Reading a minibinder interface on a GyrI-like protein

The target is a GyrI-like domain-containing protein from Burkholderiaceae, and its sequence may represent one domain of a larger protein.

Target sequence: MPPAQYRKHGTHRHFQAQKSGGNPMTLREVTIRTVPAMTAVTVDHTGSYMQIGKAFDALFGWLASNDMLASVQHAVGIFYDDPGAVAEDSLRSKAGAVLAAPIGVTAPLSLTEIAGGQYAVLRHRGPYADMAAAYQWLYGEWLPQSGREAADAPVFEEYLNNPRNTAPSELLTDICLPLR

Starting binder, a 73-residue minibinder: MKKLSEYSLEELKAVFEEYIREYYEDMDEYLERLKKAKTEEELEKLADEFFKEKLGPPMGLSEFFYLYYYERQ

The two are predicted to dock like this:
């Protein structure tokens, strides 16, 4: 999830990329890709992004009750607001799952379109808790040097595996930043 | 699949302990607190603490258990 300390364009001079006692070396790779439009089944979340797990609970409870867990290709998180610019109680996000086949849904589930287009894709390896550093690097180091600008569209995270059967050090998450 | 409410609290705690022991070290104090939890609310608070500090959002507690049990069918 996007941390409160980054800016969309990555030019904030108080960015906390400099730290003592951190990892000695972190290798990061960004690929610019054209991502096709996708439809996810989603549950809305309003409030701290640290609490989005409650929306994922509702989503997966519904999917389990409807025998749809086998249809999940991967989970996604969709983040609409900059935590540094929007009050915590007003932050908007969605917990989502991309399914193998389209389905009809009822409340509290909705269908959400994730726009197709160009994205900067940063593949994060490791615990989700370490993604704040990945976002800080993406906005503070990569984006300013890339010659690109972030689009006015939500960031999404695509979770390529899950902690149930994957060591935390081997978790894979694609941080997908839309580009103009 | 079996509803999550059909598992006892002790079954859910055992799954969570197994996961933590498999992937994390130096968790003895946390695991003692987990053993002492007597309600689902206490388990949820402990899990929120763990997810926040070690694993991170977006993982939800019910989501975790549903995925755990689904894969072991």
């Amino acid at each position: 999830m996007p941390p409160a300390q980054y800016r969309k364009h990555g030019t904030h001079r108080h960015f906390q990329a400099q730290k003592s006692g951190g990892n000695p070396m972190t290798l990061r790779e960004v690929t610019i890709r054209t991502v096709p439009a996708m439809t996810a089944v989603t549950v809305d979340h309003t409030g701290s992004y640290m609490q989005i797990g409650k929306a994922f609970d509702a989503l997966f409870g519904w999917l389990a009750s409807n025998d749809m867990l086998a249809s999940v290709q991967h989970a996604v998180g969709i983040f609409y607001d900059d935590p540094g610019a929007v009050a915590e109680d007003s932050l908007r996000s969605k917990a989502g799952a991309v399914l193998a086949a389209p389905i009809g849904v009822t409340a509290p589930l909705s269908l959400t379109e994730i726009a197709g287009g160009q994205y900067a894709v940063l593949r994060h390896r490791g615990p989700y808790a370490d993604m704040a550093a990945a976002y800080q690097w993406l906005y503070g180091e990569w984006l300013p040097q890339s010659g690109r600008e972030a689009a006015d569209a939500p960031v999404f995270e695509e979770y390529l595996n899950n902690p149930r059967n994957t060591a935390p050090s081997e978790l894979l998450t694609d941080i997908c930043l839309p580009l103009r | 699949m079996k509803k999550l409410s059909e598992y006892s609290l002790e079954e859910l705690k055992a799954v969570f302990e197994e996961y933590i022991r498999e992937y994390y070290e130096d968790m003895d104090e946390y695991l003692e607190r987990l053993k002492k939890a007597k309600t689902e609310e206490e388990l949820e608070k402990l899990a929120d603490e763990f997810f926040k500090e070690k694993l991170g959002p977006p993982m939800g507690l019910s989501e975790f258990f549903y995925l755990y049990y689904y894969e072991r069918q």

The target's site includes a helical face bearing Phe56, Asp57 and Phe60, the nearby aromatic residues Tyr128 and Tyr159, and a loop running from Asn162 to Ala167, followed by Pro168. Each mutant is made from the best design so far, called the template, and is compared with it. All structures and binding outcomes here come from computation, not experiment.

1. Problem: What does L55K+Y68L, in binder helices 3 and 4, do to the starting design? Solution: The mutant is far less likely to bind, by the model, and has no reliable placement. In the template, Leu55 lies against target Tyr128 and Pro163 and forms backbone hydrogen bonds with Tyr128 and Ala129, while Tyr68 touches target Arg164. Lysine may bring charge into a nonpolar contact, but the two substitutions cannot be judged separately.

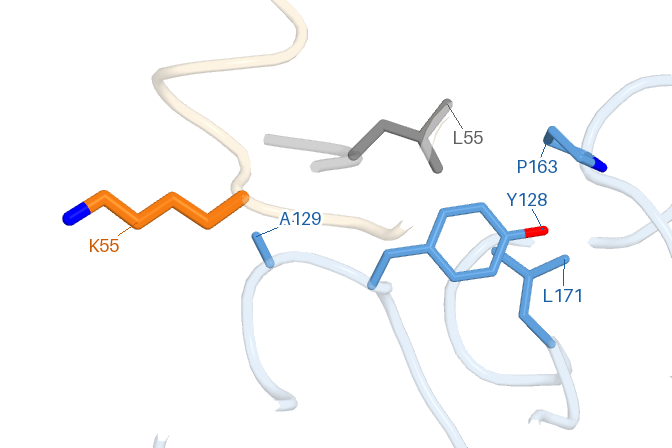
L55K, overlaid on the template's pose near target Tyr128, Ala129 and Pro163, with the old side chain gray, the new one orange and target residues blue. Only one of the repeated predictions is pictured each time, with dashes for its possible hydrogen bonds; a bond that most other predictions lack is treated as absent in the text.

2. Problem: How does P58A+Y70L fare, in the loop before binder helix 4 and in the helix itself? Solution: It ranks worse, and its position on the target is uncertain. Pro58 normally nestles among target Phe56, Tyr128 and Tyr159, and Tyr70 covers target Leu69 and Ala70. Both replacements are smaller, so either could leave a gap.

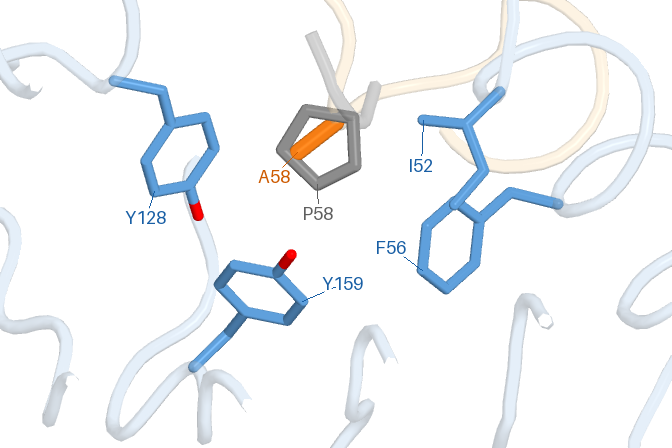
P58A beside target Phe56, Tyr128 and Tyr159.

3. Problem: What follows from Y23L, in binder helix 1? Solution: The result is a much poorer predicted binder, which the model cannot place with confidence. Tyr23 rests along target Thr166, Ala167 and Pro168. Leucine is hydrophobic too, but probably lacks the reach and flat face this stretch favors.

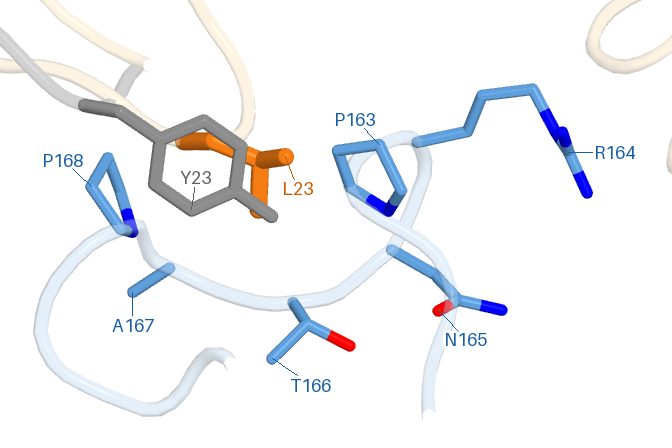
Y23L beside the target segment from Pro163 to Pro168.

4. Problem: What is the effect of D48L+K54E, both in binder helix 3? Solution: This mutant ranks far worse and finds no dependable pose. In the template, Asp48 has no consistent target contact, and the binder's Lys54 only grazes target Pro127 and Ala129. Those contacts do not explain the loss, though altered charges on the helix might.

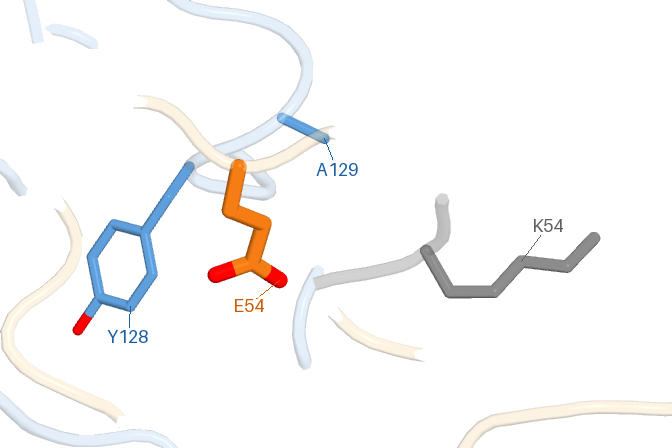
K54E, overlaid on the template's pose near target Tyr128 and Ala129.

5. Problem: What happens when neighboring tyrosines change together in Y23L+Y24F? Solution: By the model, binding is less likely than for the template. Leu23 keeps target Thr166 but gives up Ala167 and Pro168, while Phe24, in the following loop, touches Pro168 as tyrosine does. Binder Leu55 shifts from target Tyr128 toward Pro168. Y24F seems to soften the cost of Y23L without cancelling it.

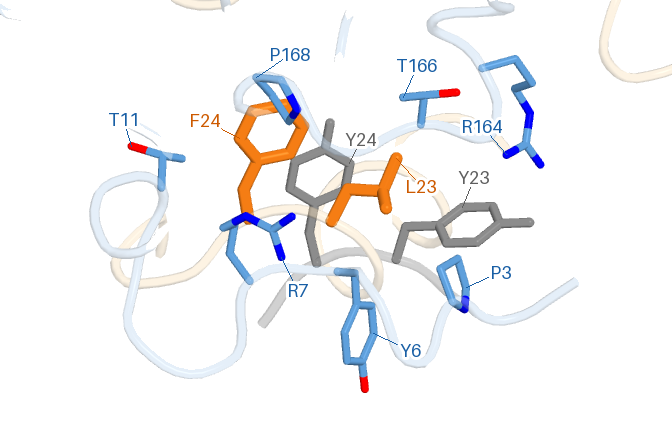
Y23L+Y24F with target residues including Arg164, Thr166 and Pro168.

6. Problem: How does P57R, in the loop between binder helices 3 and 4, compare? Solution: It ranks much worse, with no trustworthy arrangement of the complex. Pro57 contacts target Met1 and Met50. Arginine puts a long, charged chain beside these nonpolar groups and may also loosen a turn that proline stiffens.

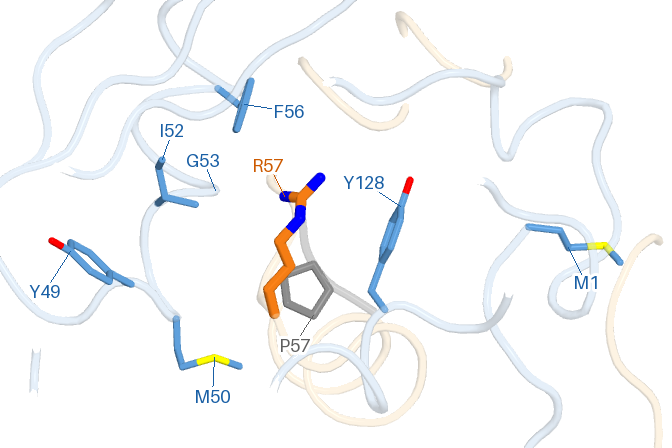
P57R near target Met1, Met50 and Phe56.

7. Problem: What comes of Y19L+P58V, in binder helix 1 and that same loop? Solution: The mutant is a far poorer predicted binder, and its pose is unresolved. Tyr19 ordinarily leans on target Pro163, and Pro58 sits in the aromatic cluster. Branched valine may fit there less well than proline's ring, but neither substitution at position 58 is tested alone.

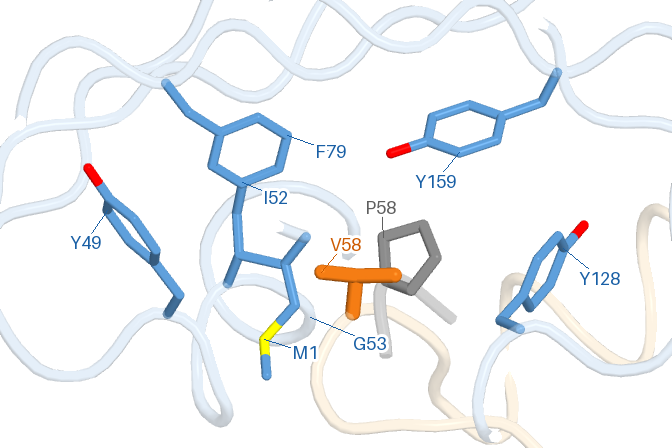
P58V, overlaid on the template's pose near target Tyr49, Tyr128 and Tyr159.

8. Problem: What does L55D do in binder helix 3? Solution: The model finds the mutant much less likely to bind and cannot settle on a placement. Aspartate is short and charged, a poor stand-in for leucine against target Tyr128 and Pro163. Although the hydrogen bonds here use the backbone, the side chain may be needed to hold it in position.

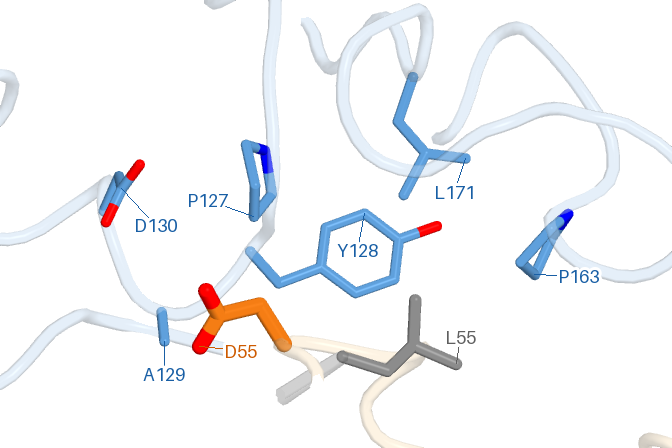
L55D near target Tyr128, Ala129, Asp130 and Pro163.

9. Problem: Where does L55V+Y70A, in binder helices 3 and 4, rank? Solution: It ranks far worse, without a credible pose. Valine stays nonpolar but has less reach toward target Tyr128 and Pro163, and alanine removes the ring lying over target Leu69 and Ala70. Lost packing at either site could be responsible.

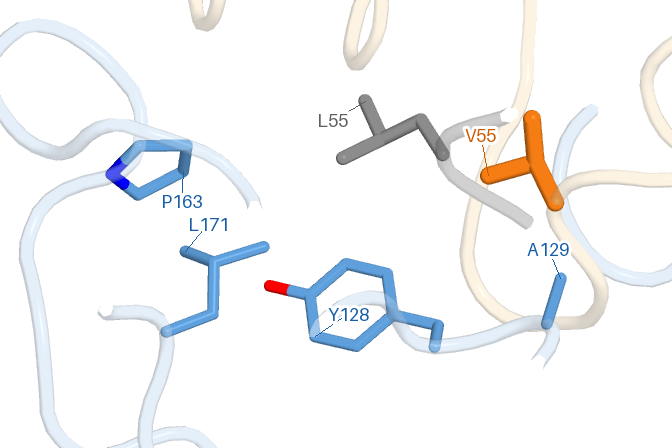
L55V near target Tyr128, Ala129 and Pro163.

10. Problem: What is the effect of E71D, near the end of binder helix 4? Solution: The mutant is a better predicted binder and becomes the template. Asp71 keeps glutamate's contact and salt bridge with target Arg164 and adds a hydrogen bond to Asn165. Binder Ser62 also gains a hydrogen bond to target Asp57. The shorter acid may hold its charge in a more favorable spot.

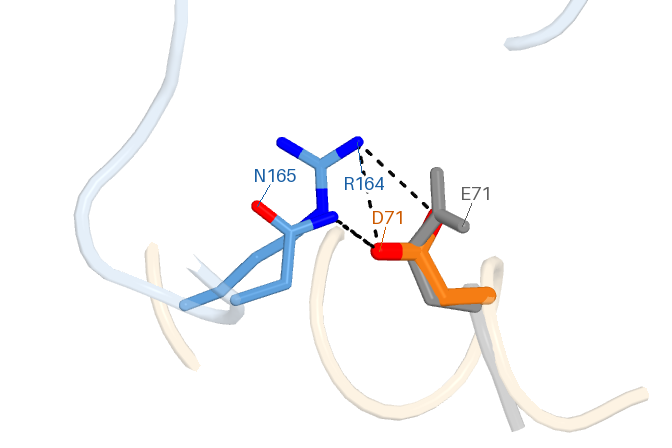
E71D beside target Arg164 and Asn165.

11. Problem: How does M59F+S62K, in the binder loop and early helix 4, alter this template? Solution: It ranks far better, and both substitutions are carried forward with Asp71. Phe59 touches target Pro163 as methionine did, perhaps offering a firmer, flatter surface. Lys62 gives up serine's side-chain hydrogen bond to target Asp57 but keeps the backbone bond, and brings a complementary charge nearby. Binder Tyr66 now reaches target Phe60, while Asp71 loses its bond to Asn165. Neither substitution can be credited alone.

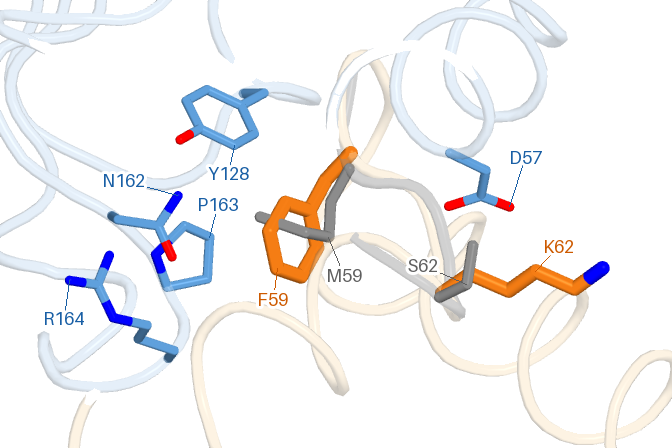
M59F+S62K near target Asp57, Tyr128 and Pro163.

12. Problem: What does Y23Q do in binder helix 1? Solution: The mutant is far less likely to bind, by the model. The template's Tyr23 lies along target Asn165 through Pro168 and hydrogen-bonds to the Asn165 backbone. Gln23 merely brushes Thr166 and Ala167. Since leucine also falls short here, the position seems to need tyrosine's broad ring, perhaps with its hydroxyl.

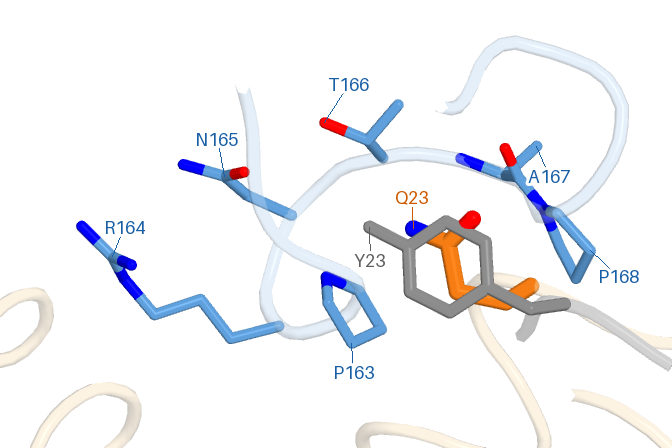
Y23Q beside the target segment from Pro163 to Pro168.

13. Problem: How does P57V+E63R fare, in the binder loop and helix 4? Solution: It is a much poorer predicted binder, with an uncertain pose. Valine replaces the proline touching target Met1 and Met50. Arginine reverses the charge of Glu63, which lies against target Phe56 and Phe60 and bonds to Asp57 through its backbone. Either change could disturb the fit.

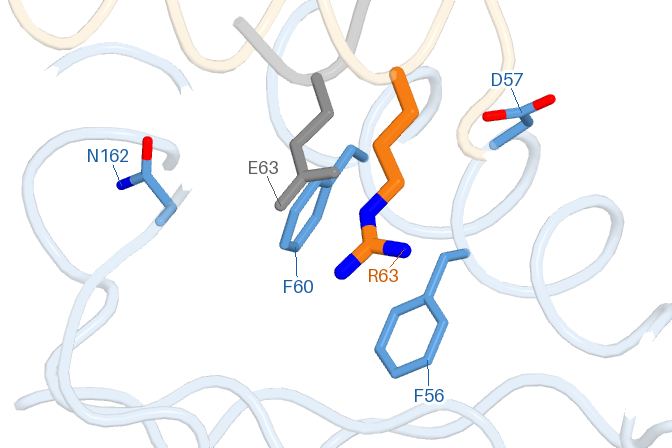
E63R near target Phe56, Asp57, Phe60 and Asn162.

14. Problem: What happens when D71E restores glutamate in binder helix 4? Solution: The mutant ranks worse. Glu71 hydrogen-bonds to target Asn165 but loses aspartate's contact and salt bridge with Arg164. Aspartate is thus preferred in both backgrounds, and a bond to Asn165 is evidently not enough. Its shorter length may suit Arg164 better.

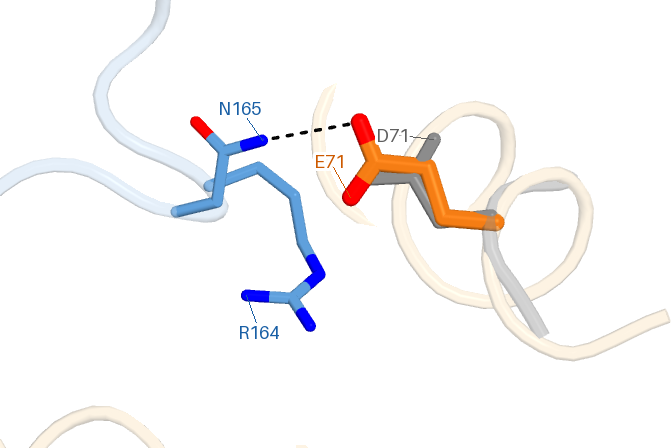
D71E beside target Arg164 and Asn165.

15. Problem: What follows from E63M alone, in binder helix 4? Solution: Binding becomes much less likely, by the model. Met63 keeps the contacts with target Phe56 and Phe60 and the backbone bond to Asp57, so local contacts do not explain the drop. Farther away, binder Tyr23 loses its hold on target Asn165, which suggests a subtle shift in the pose.

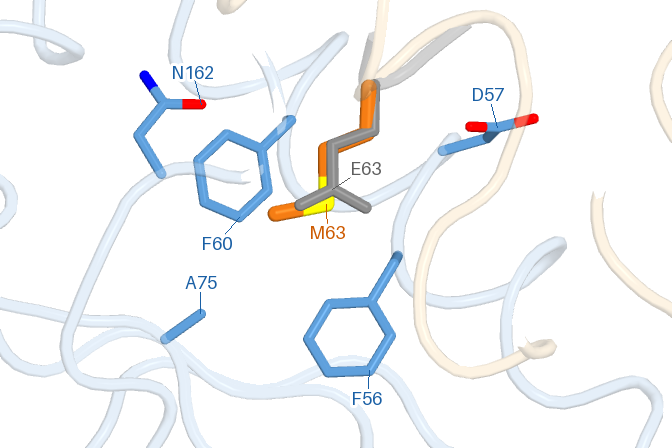
E63M near target Phe56, Asp57, Phe60 and Asn162.

16. Problem: How do these substitutions behave when combined as Y23Q+E63M? Solution: The pair ranks far worse, as each does alone. Gln23 touches only target Pro168 and lacks tyrosine's bond to Asn165, while Met63 keeps glutamate's contacts. Binder Leu67 also loses target Arg164. Neither substitution appears to compensate for the other.

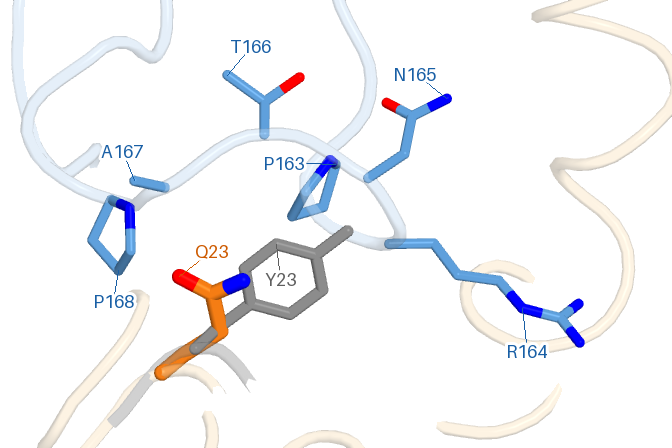
Y23Q beside the target segment from Pro163 to Pro168.

The best design overall is mutant 11, which carries M59F+S62K+E71D. It ranks far better than the start, and its interface is predicted with confidence.

Final sequence: MKKLSEYSLEELKAVFEEYIREYYEDMDEYLERLKKAKTEEELEKLADEFFKEKLGPPFGLKEFFYLYYYDRQ

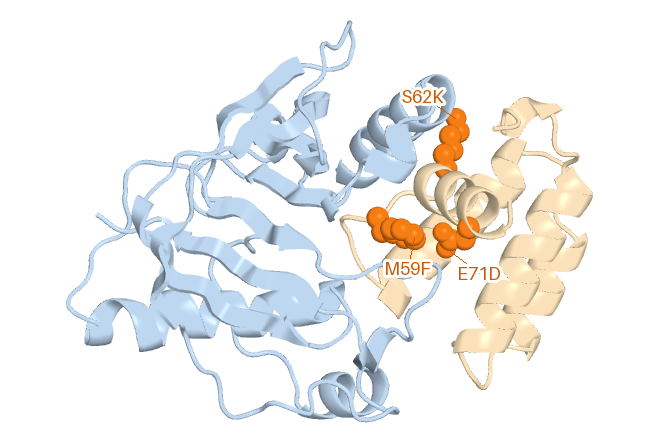
The final complex, with the target pale blue, the binder pale orange and side chains that differ from the start shown as orange spheres.

The predictions favor a binder that presents rings and nonpolar side chains to this target's aromatic residues and prolines. Binder Tyr23 follows target Asn165 through Pro168, Leu55 meets Tyr128 and Pro163, and Pro57 touches Met1 and Met50. Pro58 among the target's aromatics and Tyr70 over its Leu69 also look worth keeping, though they are changed only in pairs.

In and around binder helix 4, the model prefers Phe59 together with Lys62, near target Pro163 and Asp57 respectively, with backbone groups at positions 61 to 63 bonding to Asp57. It also favors glutamate at 63 and the shorter aspartate at 71, opposite target Arg164. The changes it disfavors include charge at binder positions 55 or 57, leucine or glutamine at 23, and methionine at 63, even though that last change preserves the local contacts.